# Mutating a nanobody against a PqqD family protein

The target was a PqqD family protein from Nocardioides.

Target sequence: MTTTARVRRLPVIDEYVEDGRSAVLVEGHALTLSEIATYVLSCLGEEWSAYDALVATVEAEVGAPAEGSTSEALEQVLRDLAGHRLVELDDSPVG

Starting nanobody, numbered sequentially: QVQLQESGGGLVQAGGSLRLSCAASGNISSFLLMGWYRQAPGKEREFVAAIFRLGNAFYADSVKGRFTISRDNAKNTVYLQMNSLKPEDTAVYYCASKRNNYWGQGTQVTVSS

Predicted starting complex, target first:
Amino acid sequence: MTTTARVRRLPVIDEYVEDGRSAVLVEGHALTLSEIATYVLSCLGEEWSAYDALVATVEAEVGAPAEGSTSEALEQVLRDLAGHRLVELDDSPVG
Amino acid sequence: QVQLQESGGGLVQAGGSLRLSCAASGNISSFLLMGWYRQAPGKEREFVAAIFRLGNAFYADSVKGRFTISRDNAKNTVYLQMNSLKPEDTAVYYCASKRNNYWGQGTQVTVSS
Repeated sequence: MTTTARVRRLPVIDEYVEDGRSAVLVEGHALTLSEIATYVLSCLGEEWSAYDALVATVEAEVGAPAEGSTSEALEQVLRDLAGHRLVELDDSPVG
Repeated sequence: QVQLQESGGGLVQAGGSLRLSCAASGNISSFLLMGWYRQAPGKEREFVAAIFRLGNAFYADSVKGRFTISRDNAKNTVYLQMNSLKPEDTAVYYCASKRNNYWGQGTQVTVSS
């Protein structure tokens, strides 16, 4: 992710949360999210948020990983969510 | 509304152990993430440990290997087992559902050298 990367939650038609996991209906297909993916999605609104701000939020609530970085782990979760059209990532350079 | 009440704090010598408990007035099984935070005098409150509903736990680097968070959803209780305590662990410890903005009143832990 670049230093200007942004992320936002996309509107979903149906979401149901059970046992700390979200089940969502995406393009006619049911998808059950992991606890960490459910948590990450819950940190986002539909407005754009700075990626670095999300990293700080996640680190404040669940700590940093022992190996690698929070940014690397969070990016993997976000790219999976974007593949399901649950979030949008904007990793374009500004100016 | 959920109320959280910490207990188990006290004075202990360095190298000692304490077990903190956090009793909830409501059903915490619906809370995705429960955690412990601490605040030493003159410092900002800092993350200590967190645990997901299904038991996955996360820790601050400063406590890894020494502290263990657990939760018992049937008893509406979260625990923090603190071993190998150090004077720098001295703080007020708070149980929280930070996402839902529920915080306990805190329990004092003092570790003497």

All structures here were computed, and each reported effect on binding came from a calculation rather than an experiment.

## 1. A50V + F52W + K98E

A50V + F52W + K98E loosened the binder's predicted hold, leaving no reliable pose. In the starting design, the first baseline, CDR2 residue Ala50 grazed target Glu61 and Val62, while Phe52 rested against target Glu35, Ile36, Tyr39 and Val62. CDR3 residue Lys98 lay against target Glu61. Crowding or charge repulsion could have been responsible.

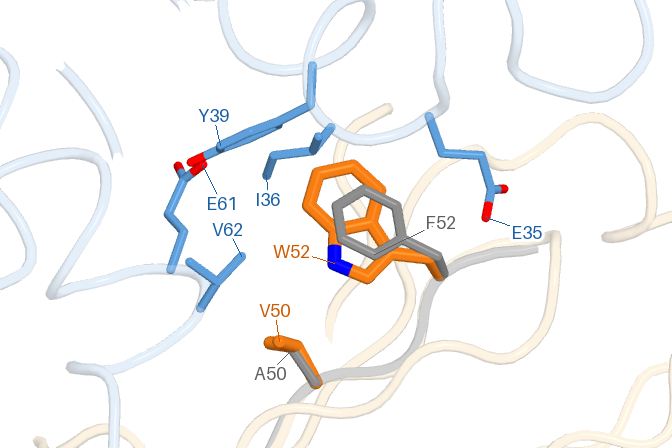
F52W and A50V overlaid on the baseline pose by target Tyr39 and Val62, with old side chains gray, new ones orange and target residues blue. The close-ups each come from a single predicted structure, whose polar contacts are dashed; the text counts only contacts that most of the models share.

## 2. L54W + Y59F

L54W + Y59F was predicted to bind less favorably than the baseline and could not be placed confidently. CDR2 residue Leu54 had packed on target Glu35 and shared a backbone hydrogen bond with it, whereas binder Tyr59 only brushed the target. The bulky tryptophan was perhaps the likelier cause.

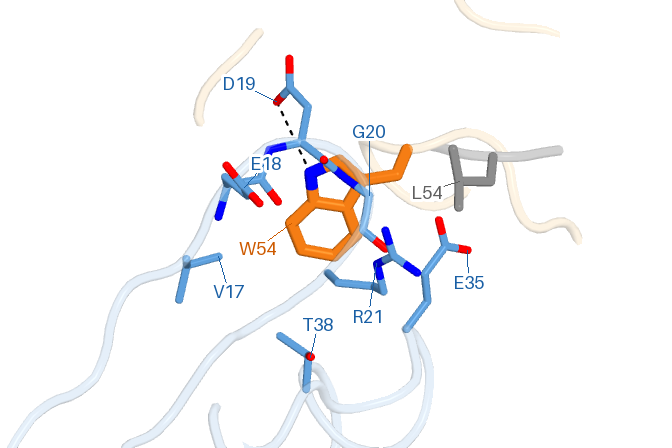
L54W with target Asp19, Arg21 and Glu35.

## 3. F52S + R53D

F52S + R53D impaired predicted binding, and the pose became uncertain. Serine removed the ring at binder position 52. Its CDR2 neighbor Arg53 had formed a salt bridge with target Asp19, which an aspartate would be expected to repel.

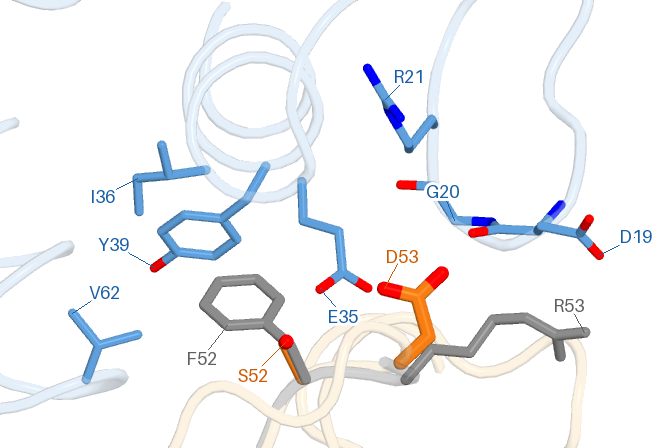
F52S and R53D overlaid on the baseline pose by target Asp19 and Tyr39.

## 4. L32T + F58I + K98N

With L32T + F58I + K98N, binding was expected to be poorer, and no dependable pose emerged. CDR1 residue Leu32 had touched target Gly20, Glu35, Thr38 and Tyr39, and CDR2 residue Phe58 had covered target Val62. Both shrank, and binder position 98 lost its charge beside target Glu61, so the blame could not be apportioned.

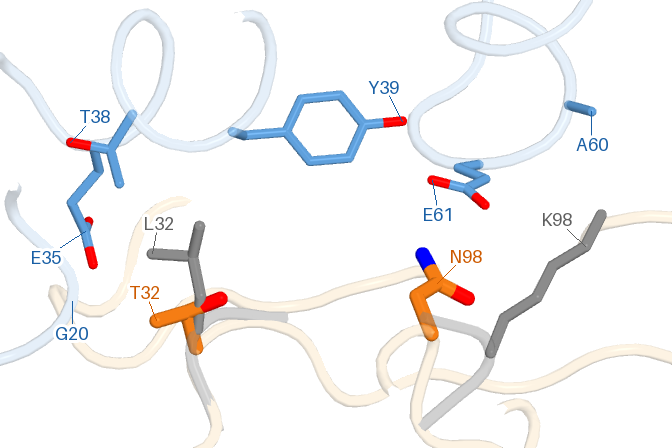
L32T and K98N overlaid on the baseline pose by target Tyr39 and Glu61.

## 5. F52Y + L54R + N56K

F52Y + L54R + N56K reduced computed affinity and left the binding mode unresolved. Binder Phe52, Leu54 and, marginally, Asn56 had all met target Glu35. Positive charges might have suited that acid, but evidently did not suffice in this combination.

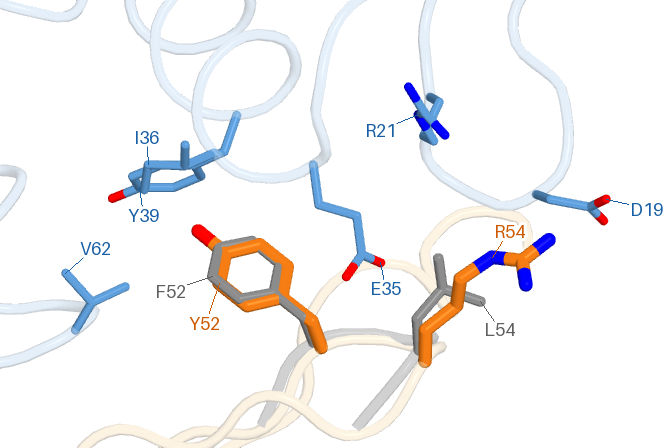
F52Y and L54R overlaid on the baseline pose by target Glu35 and Tyr39.

## 6. L32Y

L32Y seemed to leave predicted affinity lower, with no trustworthy pose. As a lone mutation, it showed that tyrosine was a poor replacement for the leucine against target Thr38 and Tyr39. The contacts did not reveal why.

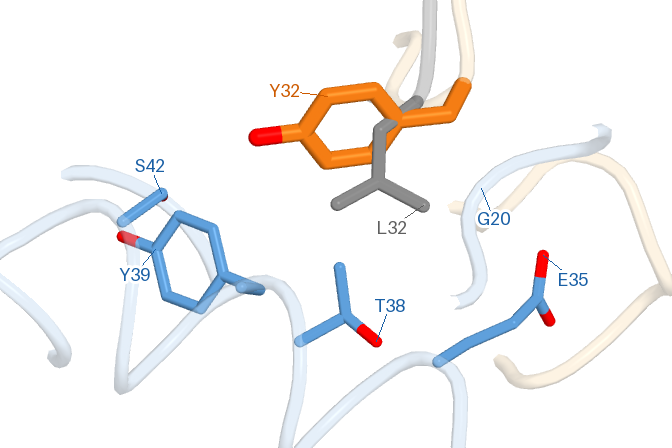
L32Y with target Thr38, Tyr39 and Ser42.

## 7. L32R + L54H

L32R + L54H loosened the modelled grip and gave no convincing placement. Both binder leucines flanking target Glu35 became polar, possibly sacrificing packing without gaining a well-placed polar bond. The starting design remained the baseline.

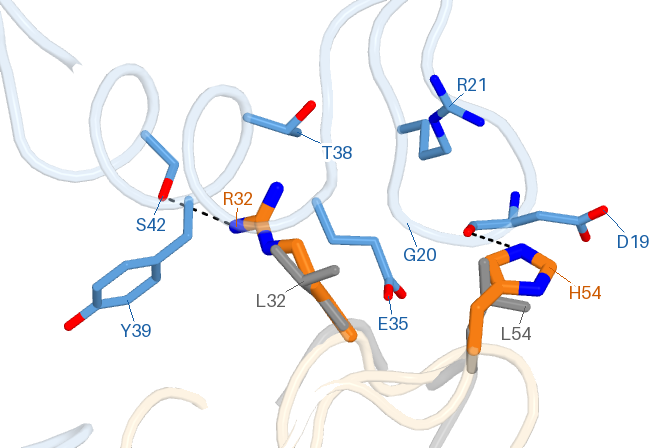
L32R and L54H with target Asp19, Glu35 and Tyr39.

## 8. L33V

L33V was predicted to bind more favorably and became the baseline. The shorter CDR1 side chain kept leucine's contacts with target Tyr39, Glu61 and Val62. Elsewhere on the binder, Ala50 now packed on target Val62, framework Tyr37 hydrogen-bonded to the backbone of target Glu61, and Arg99 gained a backbone hydrogen bond with the same glutamate. Removing one carbon probably let the surfaces settle closer.

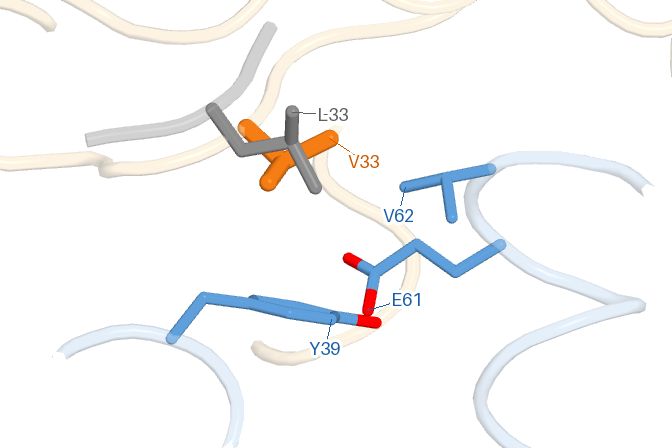
L33V with target Tyr39, Glu61 and Val62.

## 9. L54K + N56Y

L54K + N56Y severely impaired predicted binding, and the pose was no longer credible. Binder Leu54 and Asn56 had both hydrogen-bonded to target Glu35. Changing them together may have unsettled that site, although neither mutation could be judged alone.

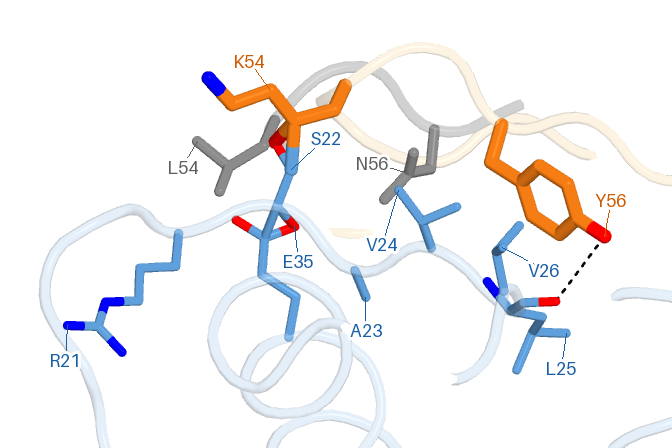
L54K and N56Y with target Arg21 through Val26 and Glu35.

## 10. R53K + L54Y

With R53K + L54Y, binding was expected to be much poorer, and no firm pose was found. Lysine kept the charge of binder Arg53 but not the forked tip that had served its salt bridge with target Asp19. Tyrosine added bulk beside target Glu35, and either change might have hurt.

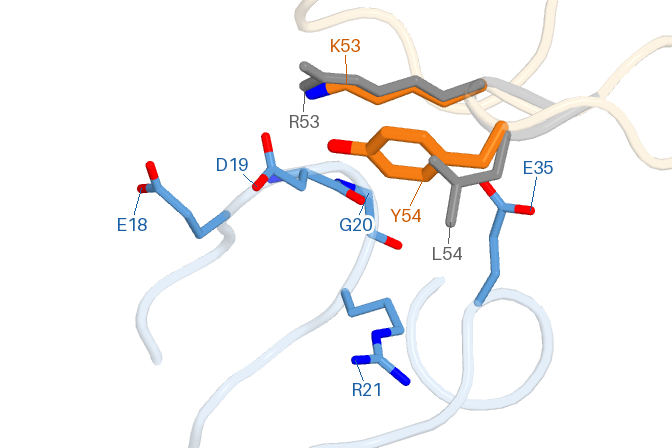
L54Y and R53K overlaid on the baseline pose by target Asp19 and Glu35.

## 11. F52L + N56Y

F52L + N56Y greatly enhanced computed affinity and was carried forward. Binder Leu52 still met target Glu35 and Tyr39 but gave up Ile36 and Val62. Binder Tyr56 took over the packing on target Ile36 and made a backbone hydrogen bond with Glu35.

Binder Arg53 lost its salt bridge, while new packing formed between it and target Gly20, and between binder Leu54 and target Asp19. Since N56Y had fared badly in variant 9, the smaller residue at 52 may have made room for its ring.

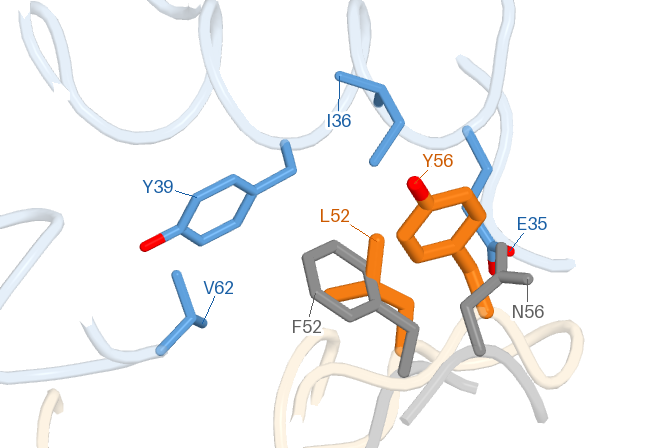
F52L and N56Y with target Glu35, Ile36, Tyr39 and Val62.

## 12. A50L

A50L appeared to leave predicted affinity far lower, with the binder's position in doubt. Binder Ala50 already packed on target Val62, so a leucine probably had no room. That reading also fitted the valine in variant 1.

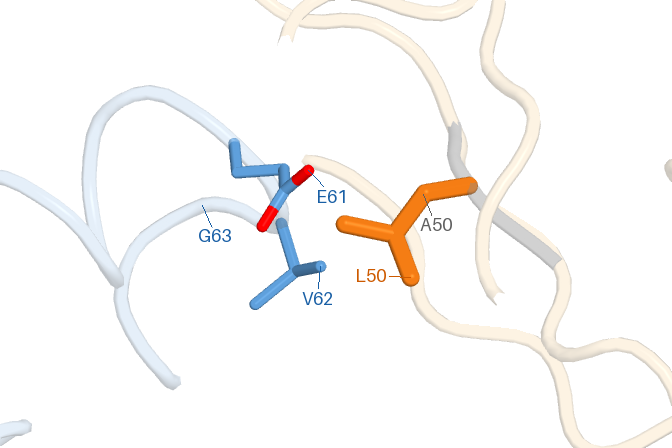
A50L overlaid on the baseline pose by target Glu61, Val62 and Gly63.

## 13. L52N + R53W

L52N + R53W made the predicted hold much looser and yielded no reliable complex. Polar asparagine replaced the binder leucine against target Tyr39, and a rigid ring replaced the flexible arginine along target Asp19 and Gly20. Either could have spoiled the fit.

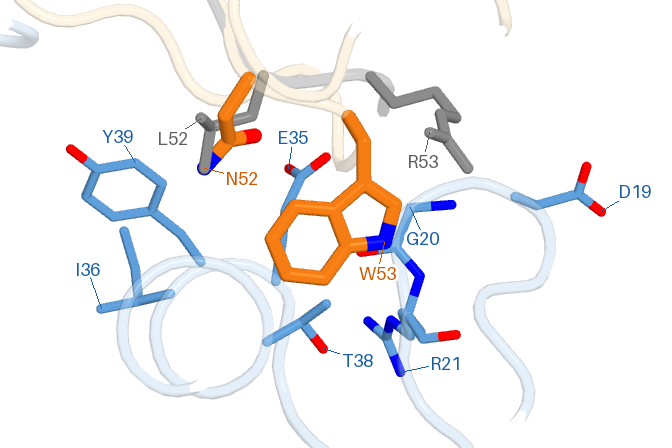
R53W and L52N overlaid on the baseline pose by target Asp19, Gly20 and Tyr39.

## 14. L32W + L54K + G55Q

L32W + L54K + G55Q was computed to bind more favorably and became the baseline. Binder Leu32 had by then packed only on target Tyr39, whereas tryptophan spanned target Val17, Thr38 and Ser42. Binder Lys54 formed a salt bridge with target Asp19 and kept the backbone hydrogen bond with Glu35. Binder Gln55 added another where glycine had scarcely reached, though Arg53 lost its own.

The credit could not be divided. L54K had also been part of variant 9, so its value apparently depended on its neighbors.

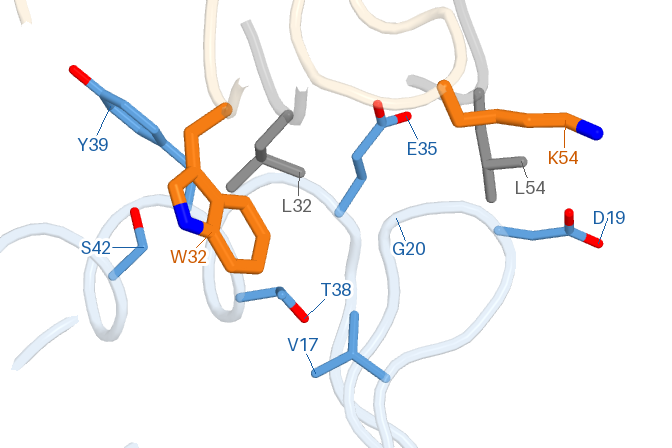
L54K and L32W with target Val17, Asp19, Glu35, Thr38 and Ser42.

## 15. W32F + F58V

W32F + F58V sharply impaired predicted binding. Binder Phe32 kept contact with target Ser42 but no longer reached Val17 or Thr38, while binder Val58 still touched target Val62. This pointed to the loss of tryptophan's broad ring, although the smaller residue at 58 may have contributed.

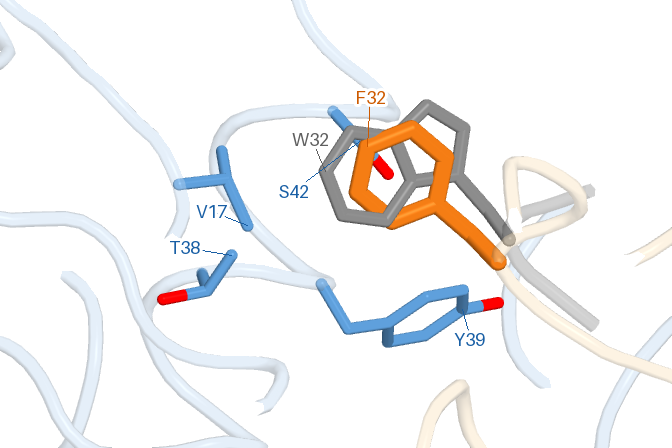
W32F with target Val17, Thr38, Tyr39 and Ser42.

## 16. V33I + Y56F + K98E

With V33I + Y56F + K98E, binding was expected to be far poorer, and the pose could not be trusted. Isoleucine restored bulk against target Tyr39 and Glu61, and phenylalanine removed the hydroxyl from the ring beside target Glu35 and Ile36. Binder Lys98, which had packed on target Ala60, became an acid near Glu61. Their effects could not be separated.

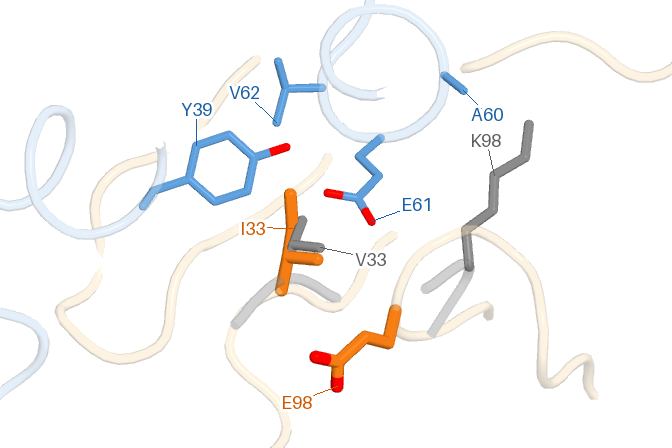
V33I and K98E overlaid on the baseline pose by target Tyr39, Ala60 and Glu61.

## The final design and the target's preferences

Variant 14 was the best overall, carrying L32W + L33V + F52L + L54K + G55Q + N56Y. It was predicted to bind far better than the starting design, with a confidently modelled interface.

Final sequence: QVQLQESGGGLVQAGGSLRLSCAASGNISSFWVMGWYRQAPGKEREFVAAILRKQYAFYADSVKGRFTISRDNAKNTVYLQMNSLKPEDTAVYYCASKRNNYWGQGTQVTVSS

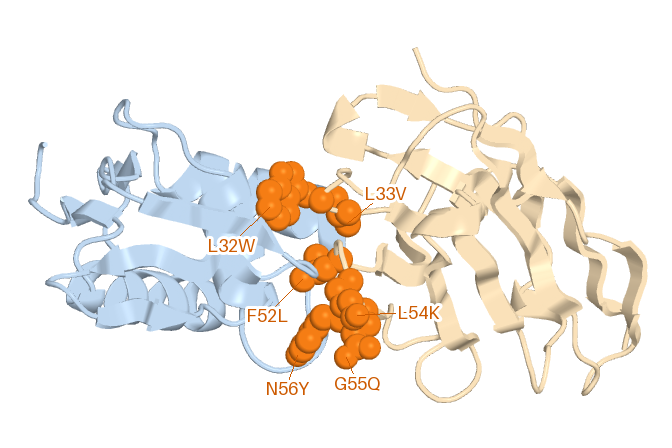
The final complex, with the target pale blue, the binder pale orange and mutated side chains as orange spheres.

The predictions favored nonpolar side chains of the right size along the target's helices. On the binder, that meant broad Trp32 across target Val17, Thr38 and Ser42, compact Val33 and Leu52 against target Tyr39, and the Tyr56 ring on target Ile36. Small Ala50 joined the binder's aromatic Phe47 and Phe58 around target Val62.

The target's acids were met by backbone hydrogen bonds from binder residues 54 to 56 to Glu35, and by salt bridges from binder Lys54 to Asp19 and binder Arg99 to Glu61. Arg99, which also hydrogen-bonded to target Ser42, was never varied.

The predictions argued most directly against leucine at binder position 50, tyrosine at 32 and a return to leucine at 33. On evidence from combined mutations only, they also disfavored acids at 53 or 98, aromatic rings at 54, and small polar or enlarged aromatic residues at 52.